Swapping side chains on a minibinder for a death domain-containing protein

The target was a death domain-containing protein from Hypocreomycetidae.

Target sequence: MPPLPVNMREAAQAFSRILTDTNIEHAFIGGFALNLLGSNRETLDIDVEVAMDDANPNELRPHLVQLLREADQRFIISDLKLFFVPKNDQWELRVPIETLVRGMLGLPRRFSILRPGDGSIPILHPGVLILTKMKRSCQYIGSTRPQSVVKFNSDVRDIVYLLHWLQDHGKKIDFISYDAASPERLYEAVRQMRAHWAYRDDSTTVQMLDDVLEKSDKATIMSN

Starting minibinder: IVEKFRRFMDDAFDDSNPEDFVDDAFRAFGRFLDKYRDEMDPSELAEIVAFFLEYIRLYRRWFR

Predicted complex (target, then binder):
């Protein structure tokens, strides 16, 4: 398996050090977080949730760009997008970075953190990260649009990887730490994904999911 | 007013199908403006527009 590209790891480490030094909470999410857990999925960019309480989303990126560029000139803005360009100044190696306000787009309102590997890069704990994937993927069940099908299949592969990770590490899906704005909608997302696999006779995935649900969470999902 | 809009957009996201969200969001934005037009000064309006456009951009990034 190819290792995570050095430029992407460098970008995340530099980003995280600067935010940590300025006391700004953050957690990496999306496909990059999966790569840090050992997934071989293709990832071309970095997504990171950043705590910016009481801020409008349009204020986050300008604030962070100023902070990042003052601390490390490898951070570049181009066409209103944030990039990290490695020290050798090779634009072709640029790493796009997307920052999201904590809790926006139905994302977790609290950070439960895991620090894989050497501990330099904080990600959402897999028990919370898996819920971000399910909440997104359930909205594409049954879609016939090609790009939606590709996105759904990618999210399902990520979810299955995370189910294995949770099982292997004796960890559970963590609804409480997600601190969703609508807990019922979060449970419904998981219910819909479980029903999807059950309908397709994928009993292996259904069992893996059931094995990593807390008893009370499983009871909530099954009672509807 | 801006916090009201943030909650309004979050609710719209939770209720909308991603394939329809952009059209639904623009329609909802129009209704929000019609309802609260007299409660906003030009600075607040500009802030709401910037918020809306960034939310749409991030939504497309995350769901596309």
């Amino acid at each position: 398996m190819p290792p995570l590209p050095v430029n992407m790891r460098e970008a995340a480490q530099a980003f995280s050090r600067i935010l940590t030094d300025t006391n700004i909470e953050h957690a990496f999410i999306g496909g990059f977080a999966l790569n840090l857990l050992g997934s071989n999925r293709e990832t071309l960019d970095i997504d990171v949730e950043v705590a910016m309480d009481d801020a409008n989303p349009n204020e986050l990126r300008p604030h962070l760009v100023q902070l990042l560029r003052e601390a490390d000139q490898r951070f570049i803005i181009s066409d209103l997008k944030l990039f990290f360009v490695p020290k050798n100044d090779q634009w072709e190696l640029r790493v796009p970075i997307e920052t999201l306000v904590r809790g926006m787009l139905g994302l977790p309102r609290r950070f439960s953190i895991l620090r894989p590997g050497d501990g330099s890069i904080p990600i959402l704990h897999p028990g919370v990260l898996i819920l971000t994937k399910m909440k997104r993927s359930c909205q594409y069940i049954g879609s016939t649009r090609p790009q939606s099908v590709v996105k759904f299949n990618s999210d399902v592969r990520d979810i299955v990887y995370l189910l294995h990770w949770l099982q292997d590490h004796g960890k559970k899906i963590d609804f409480i730490s997600y601190d969703a704005a609508s807990p019922e909608r979060l449970y419904e997302a998981v219910r819909q994904m479980r029903a999807h696999w059950a309908y397709r006779d994928d009993s292996t995935t259904v069992q893996m999911l059931d094995d990593v649900l807390e008893k009370s969470d499983k009871a909530t999902i099954m009672s509807n | 007013i801006v916090e009201k809009f943030r909650r309004f957009m979050d609710d719209a996201f939770d209720d909308s199908n991603p394939e329809d969200f952009v059209d639904d969001a623009f329609r909802a934005f129009g209704r929000f403006l019609d309802k609260y037009r007299d409660e906003m000064d030009p600075s607040e309006l500009a802030e709401i527009v910037a918020f809306f456009l960034e939310y749409i951009r991030l939504y497309r990034r995350w769901f596309r």

Nothing here was measured in a lab: the structures and all effects on binding are a model's predictions.

The first variant made the swap W62->Y in helix 3 of the starting binder, where tryptophan lay against the target's I29, D47, L105, L107 and R136. It ranked about level with the start, which remained the template, the best design so far. Tyrosine kept a backbone hydrogen bond to target R136, bonded to D47 and touched E98 and L100, perhaps making up for the lost nonpolar contacts.

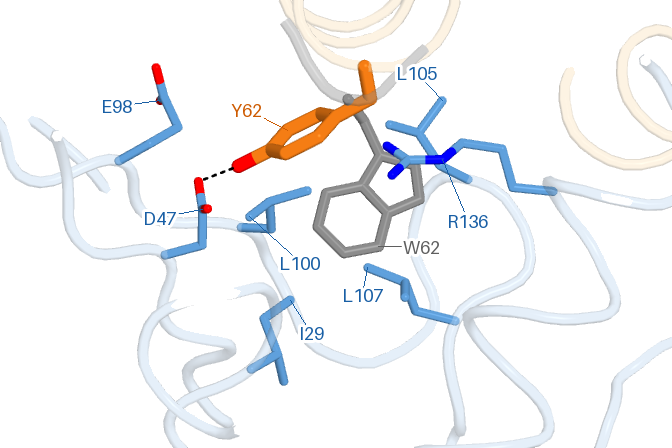
W62->Y, with the old side chain in gray, the new one in orange and target residues, including I29, D47, L100 and R136, in blue. Dashes in these pictures mark polar contacts in a single prediction; some don't hold up in repeat predictions, and the text doesn't count them.

In helix 1, D14->Q replaced an aspartate that formed a salt bridge with target K135 and contacted R185. The swap was predicted to be harmless, but no gain, and was set aside. Glutamine hydrogen-bonded to both residues, so neutral polar contacts could apparently stand in for the charge pair.

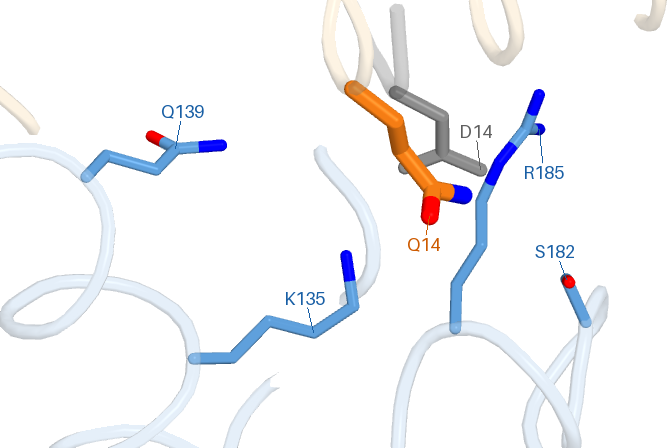
D14->Q beside target K135 and R185.

Y55->R changed a helix 3 tyrosine that rested on the target's M104 and L105. This variant scored below the template and was dropped. The model could not place it reliably, leaving no new contacts to read, but a charged group was probably a poor match for those greasy side chains.

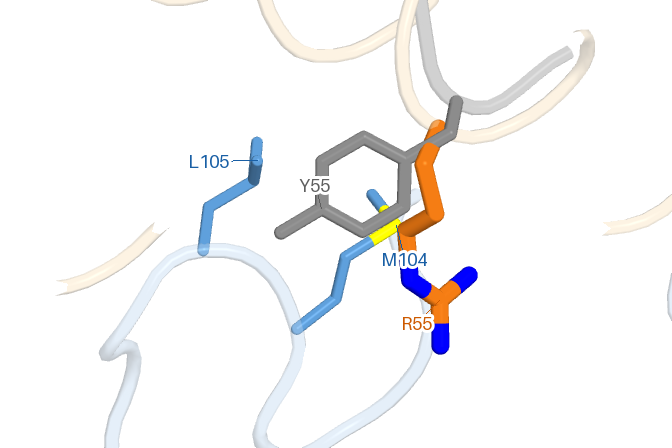
Y55->R beside target M104 and L105.

On the same helix, R57->L removed an arginine that paired with target E98 while sitting near the target's positively charged R61. It was predicted to diminish binding. No trustworthy bound structure emerged, though losing the salt bridge may have cost more than easing the repulsion saved.

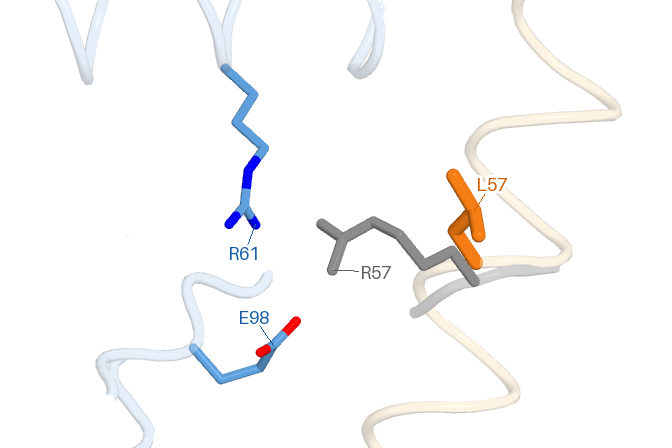
R57->L with target R61 and E98.

R6->L altered helix 1, where the arginine donated a hydrogen bond to the backbone of target A55. The variant ranked worse, and the template stood. Its position on the target was uncertain; one possible cause is that a leucine side chain cannot make that bond.

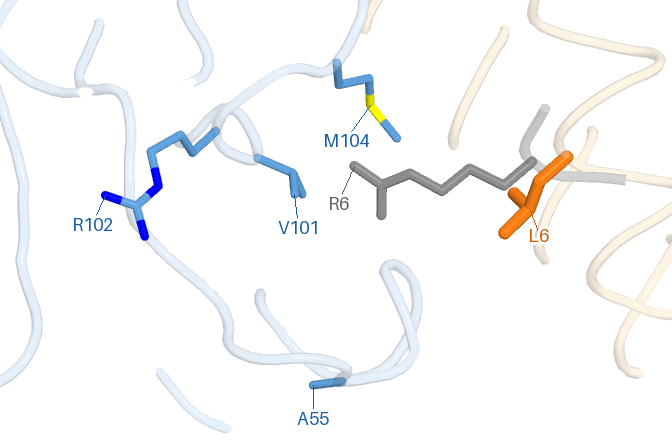
R6->L near target A55 and M104.

E47->D shortened a helix 3 glutamate that touched target N56 and lay close to the like-charged E59. The ranking hardly moved, so glutamate stayed. Aspartate only grazed the target's N56 and N58, and reduced repulsion may have been offset by reduced contact.

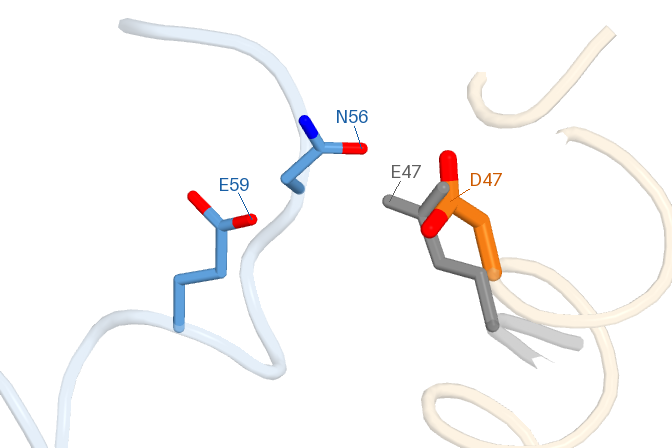
E47->D with target N56 and E59.

In helix 2, P18->A replaced a proline nestled against the target's Q139 and Y140. The swap was predicted to boost binding, and this variant became the template. Alanine kept both contacts and added a backbone hydrogen bond to Q139. Elsewhere, binder E19, L58 and W62 gained contact with target Y140, L100 and G30, respectively. Proline restricts the backbone and lacks an amide hydrogen, so removing it plausibly let this stretch settle against the target.

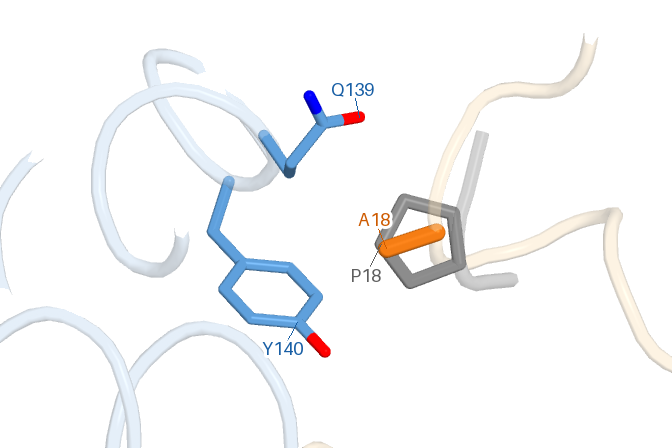
P18->A beside target Q139 and Y140.

D14->E lengthened the helix 1 aspartate, which in this template contacted target R185 but had no salt bridge to K135. It scored above the template and was carried forward. Glutamate formed that bridge while still leaning on R185, although a backbone hydrogen bond there was lost. The extra methylene likely put the charge within easier reach of the lysine.

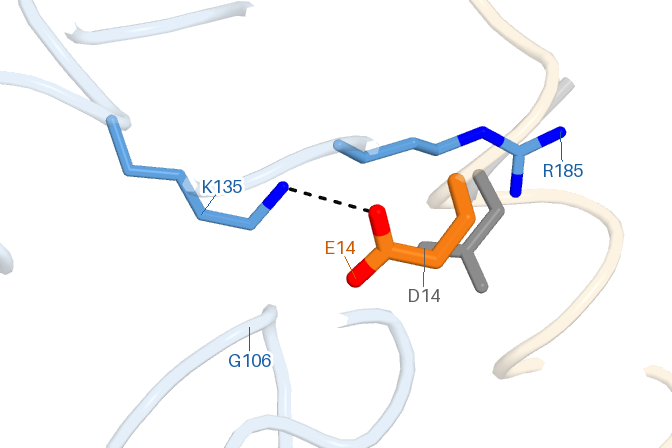
D14->E with target K135 and R185.

F63->Y added a hydroxyl at the end of helix 3, where phenylalanine lay against target R136 and bonded through its backbone to Y140. The predicted effect was neutral, and the swap was not kept. Tyrosine preserved both contacts and hydrogen-bonded to the backbone of target L105. Meanwhile binder E19 lost a backbone bond to target R145 and binder R64 came near that same positive residue, possibly cancelling the gain.

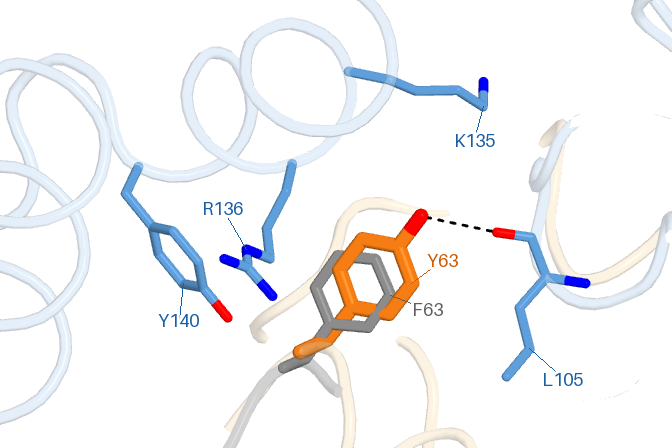
F63->Y among target L105, R136 and Y140.

R6->Y put a ring in place of the helix 1 arginine, which now rested on target M104. The model predicted this to be harmful. Tyrosine touched target P57 instead, and binder V2 and F51 both lost contact with target N56, though F51 gained a backbone bond to N58. Since leucine had also ranked worse, arginine's reach or charge seemed to matter here.

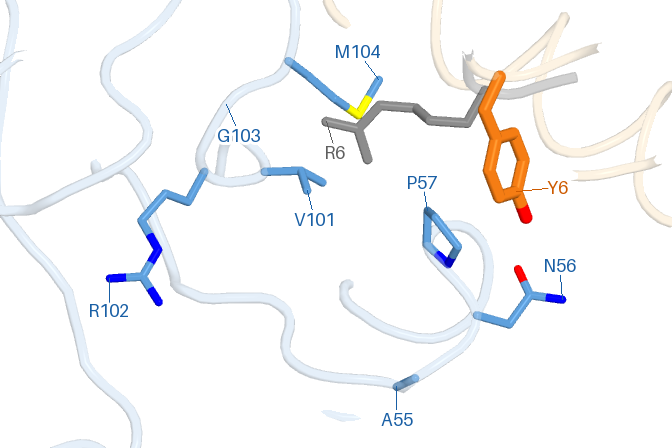
R6->Y near target N56, P57 and M104.

R57->K kept the positive charge of the helix 3 arginine that bridged to target E98 and lay along target R61. The variant scored below the template. Lysine found no stable partner, and binder V2 and R6 came away from target N56 and M104. Charge alone was apparently insufficient: arginine's broad, flat tip may supply a fit that neither lysine nor leucine could.

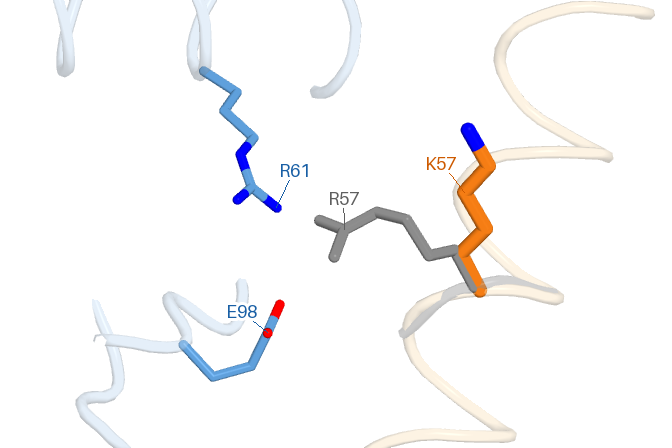
R57->K with target R61 and E98.

Y59->F took the hydroxyl off a helix 3 tyrosine that touched target L105. It ranked better and became the new template. Phenylalanine held the same contact, and binder F51 picked up target A55. A plain ring may suit a leucine neighbor better, but the contacts alone did not clearly explain the gain.

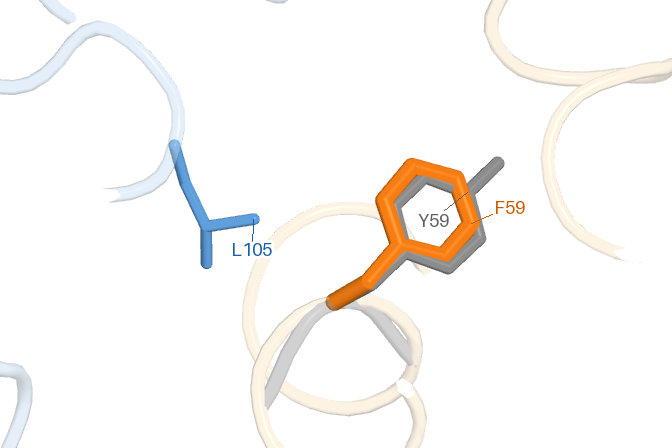
Y59->F beside target L105.

Next door, L58->Q replaced a leucine that sat against the target's E98 and L100. This scored about even with the template, which kept its leucine. Glutamine touched target L100 and M104 and hydrogen-bonded to the backbone of V101, which probably compensated for bringing a polar group into nonpolar surroundings.

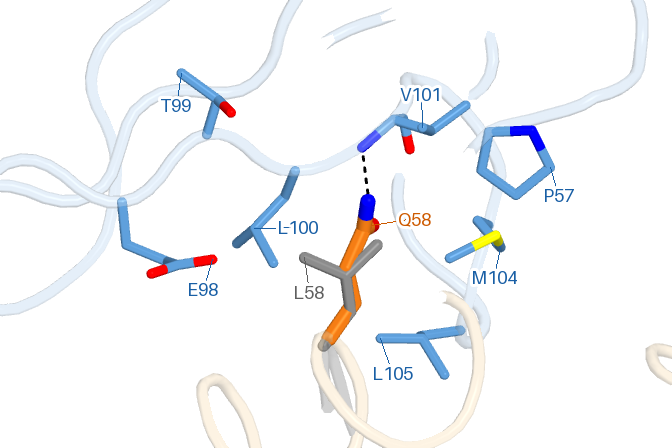
L58->Q among target E98, L100, V101 and M104.

E47->D was then applied to the updated template, where the helix 3 glutamate still sat near target E59. Again it was predicted to be harmless without helping, and was left out. Aspartate merely brushed target N56, suggesting that neither acid contributed much here.

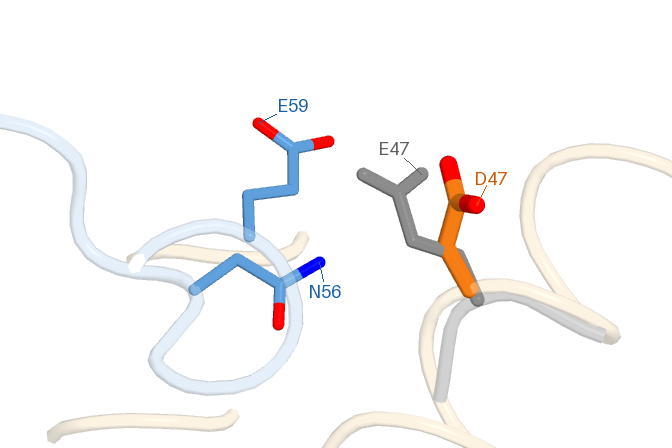
E47->D near target N56 and E59.

F63->Y was also revisited, with the binder's phenylalanine still contacting target R136 and Y140. This time it was predicted to be helpful and joined the template. Tyrosine made the same hydrogen bond to the backbone of target L105, now without the unfavorable changes around R145. That may explain the difference; the only sequence change between the two backgrounds was Y59->F, one helical turn away.

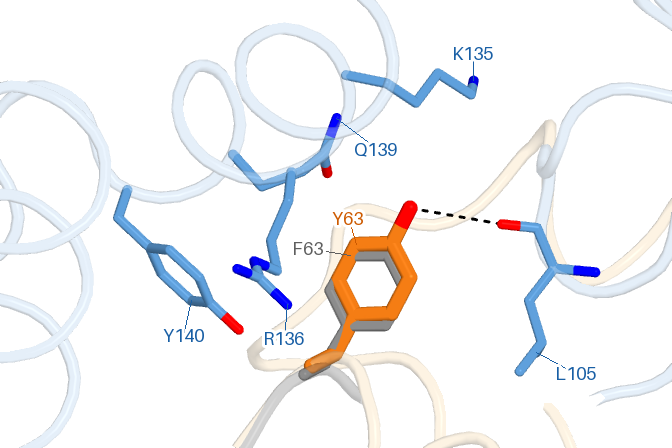
F63->Y with target L105, R136 and Y140.

W62->L shrank the helix 3 tryptophan, which by now touched the target's I29, G30, D47, L100, L107 and R136. The swap was predicted to diminish binding and was discarded. Leucine kept the backbone bond to R136, but its side chain reached only target L100 and L105, and binder R6 lost its bond to target A55. Given that tyrosine had been tolerated, this pocket likely needed a large aromatic ring to fill it.

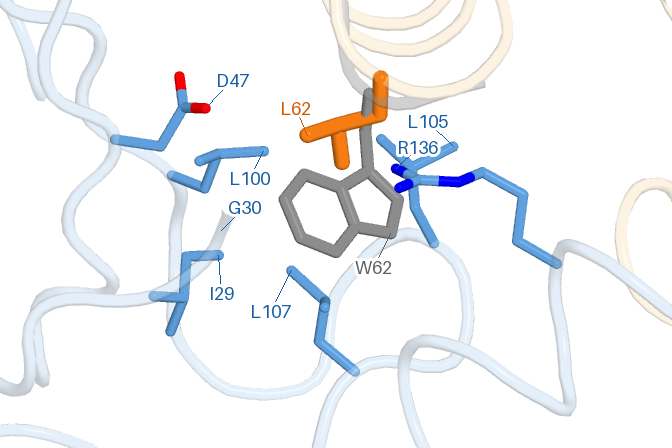
W62->L among target I29, G30, D47, L100, L105, L107 and R136.

The best design overall carried D14->E/P18->A/Y59->F/F63->Y. It ranked far better than the start, and its interface was predicted with confidence.

Final minibinder: IVEKFRRFMDDAFEDSNAEDFVDDAFRAFGRFLDKYRDEMDPSELAEIVAFFLEYIRLFRRWYR

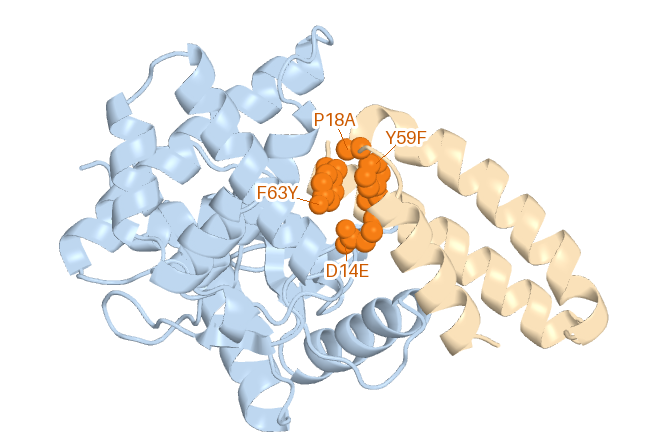
The final complex, with the target in pale blue, the binder in pale orange and side chains that differ from the start as orange spheres.

For this target, the predictions favor a helix 3 that lays large, mostly aromatic side chains over the target's L100, M104, L105 and L107. On the binder, that means tyrosine at 55, phenylalanine at 59 and tryptophan or tyrosine at 62. Alongside F59, they favor a tyrosine at 63 that can bond to the target's backbone. Binder position 58 accepts leucine or glutamine, and 47 takes either acid.

Around that core, the predictions favor glutamate at binder position 14 to reach target K135, alanine over proline at 18 beside target Q139, and arginines at 6 and 57, facing target A55 and E98. The modelled interface also pairs binder D15, E19 and E54 with target R185, R145 and R61, and binder R61 with target D45 and D47, though no variant tested those positions. The swaps to avoid, by these predictions, are arginine at 55, leucine at 62, leucine or tyrosine at 6, and leucine or even lysine at 57.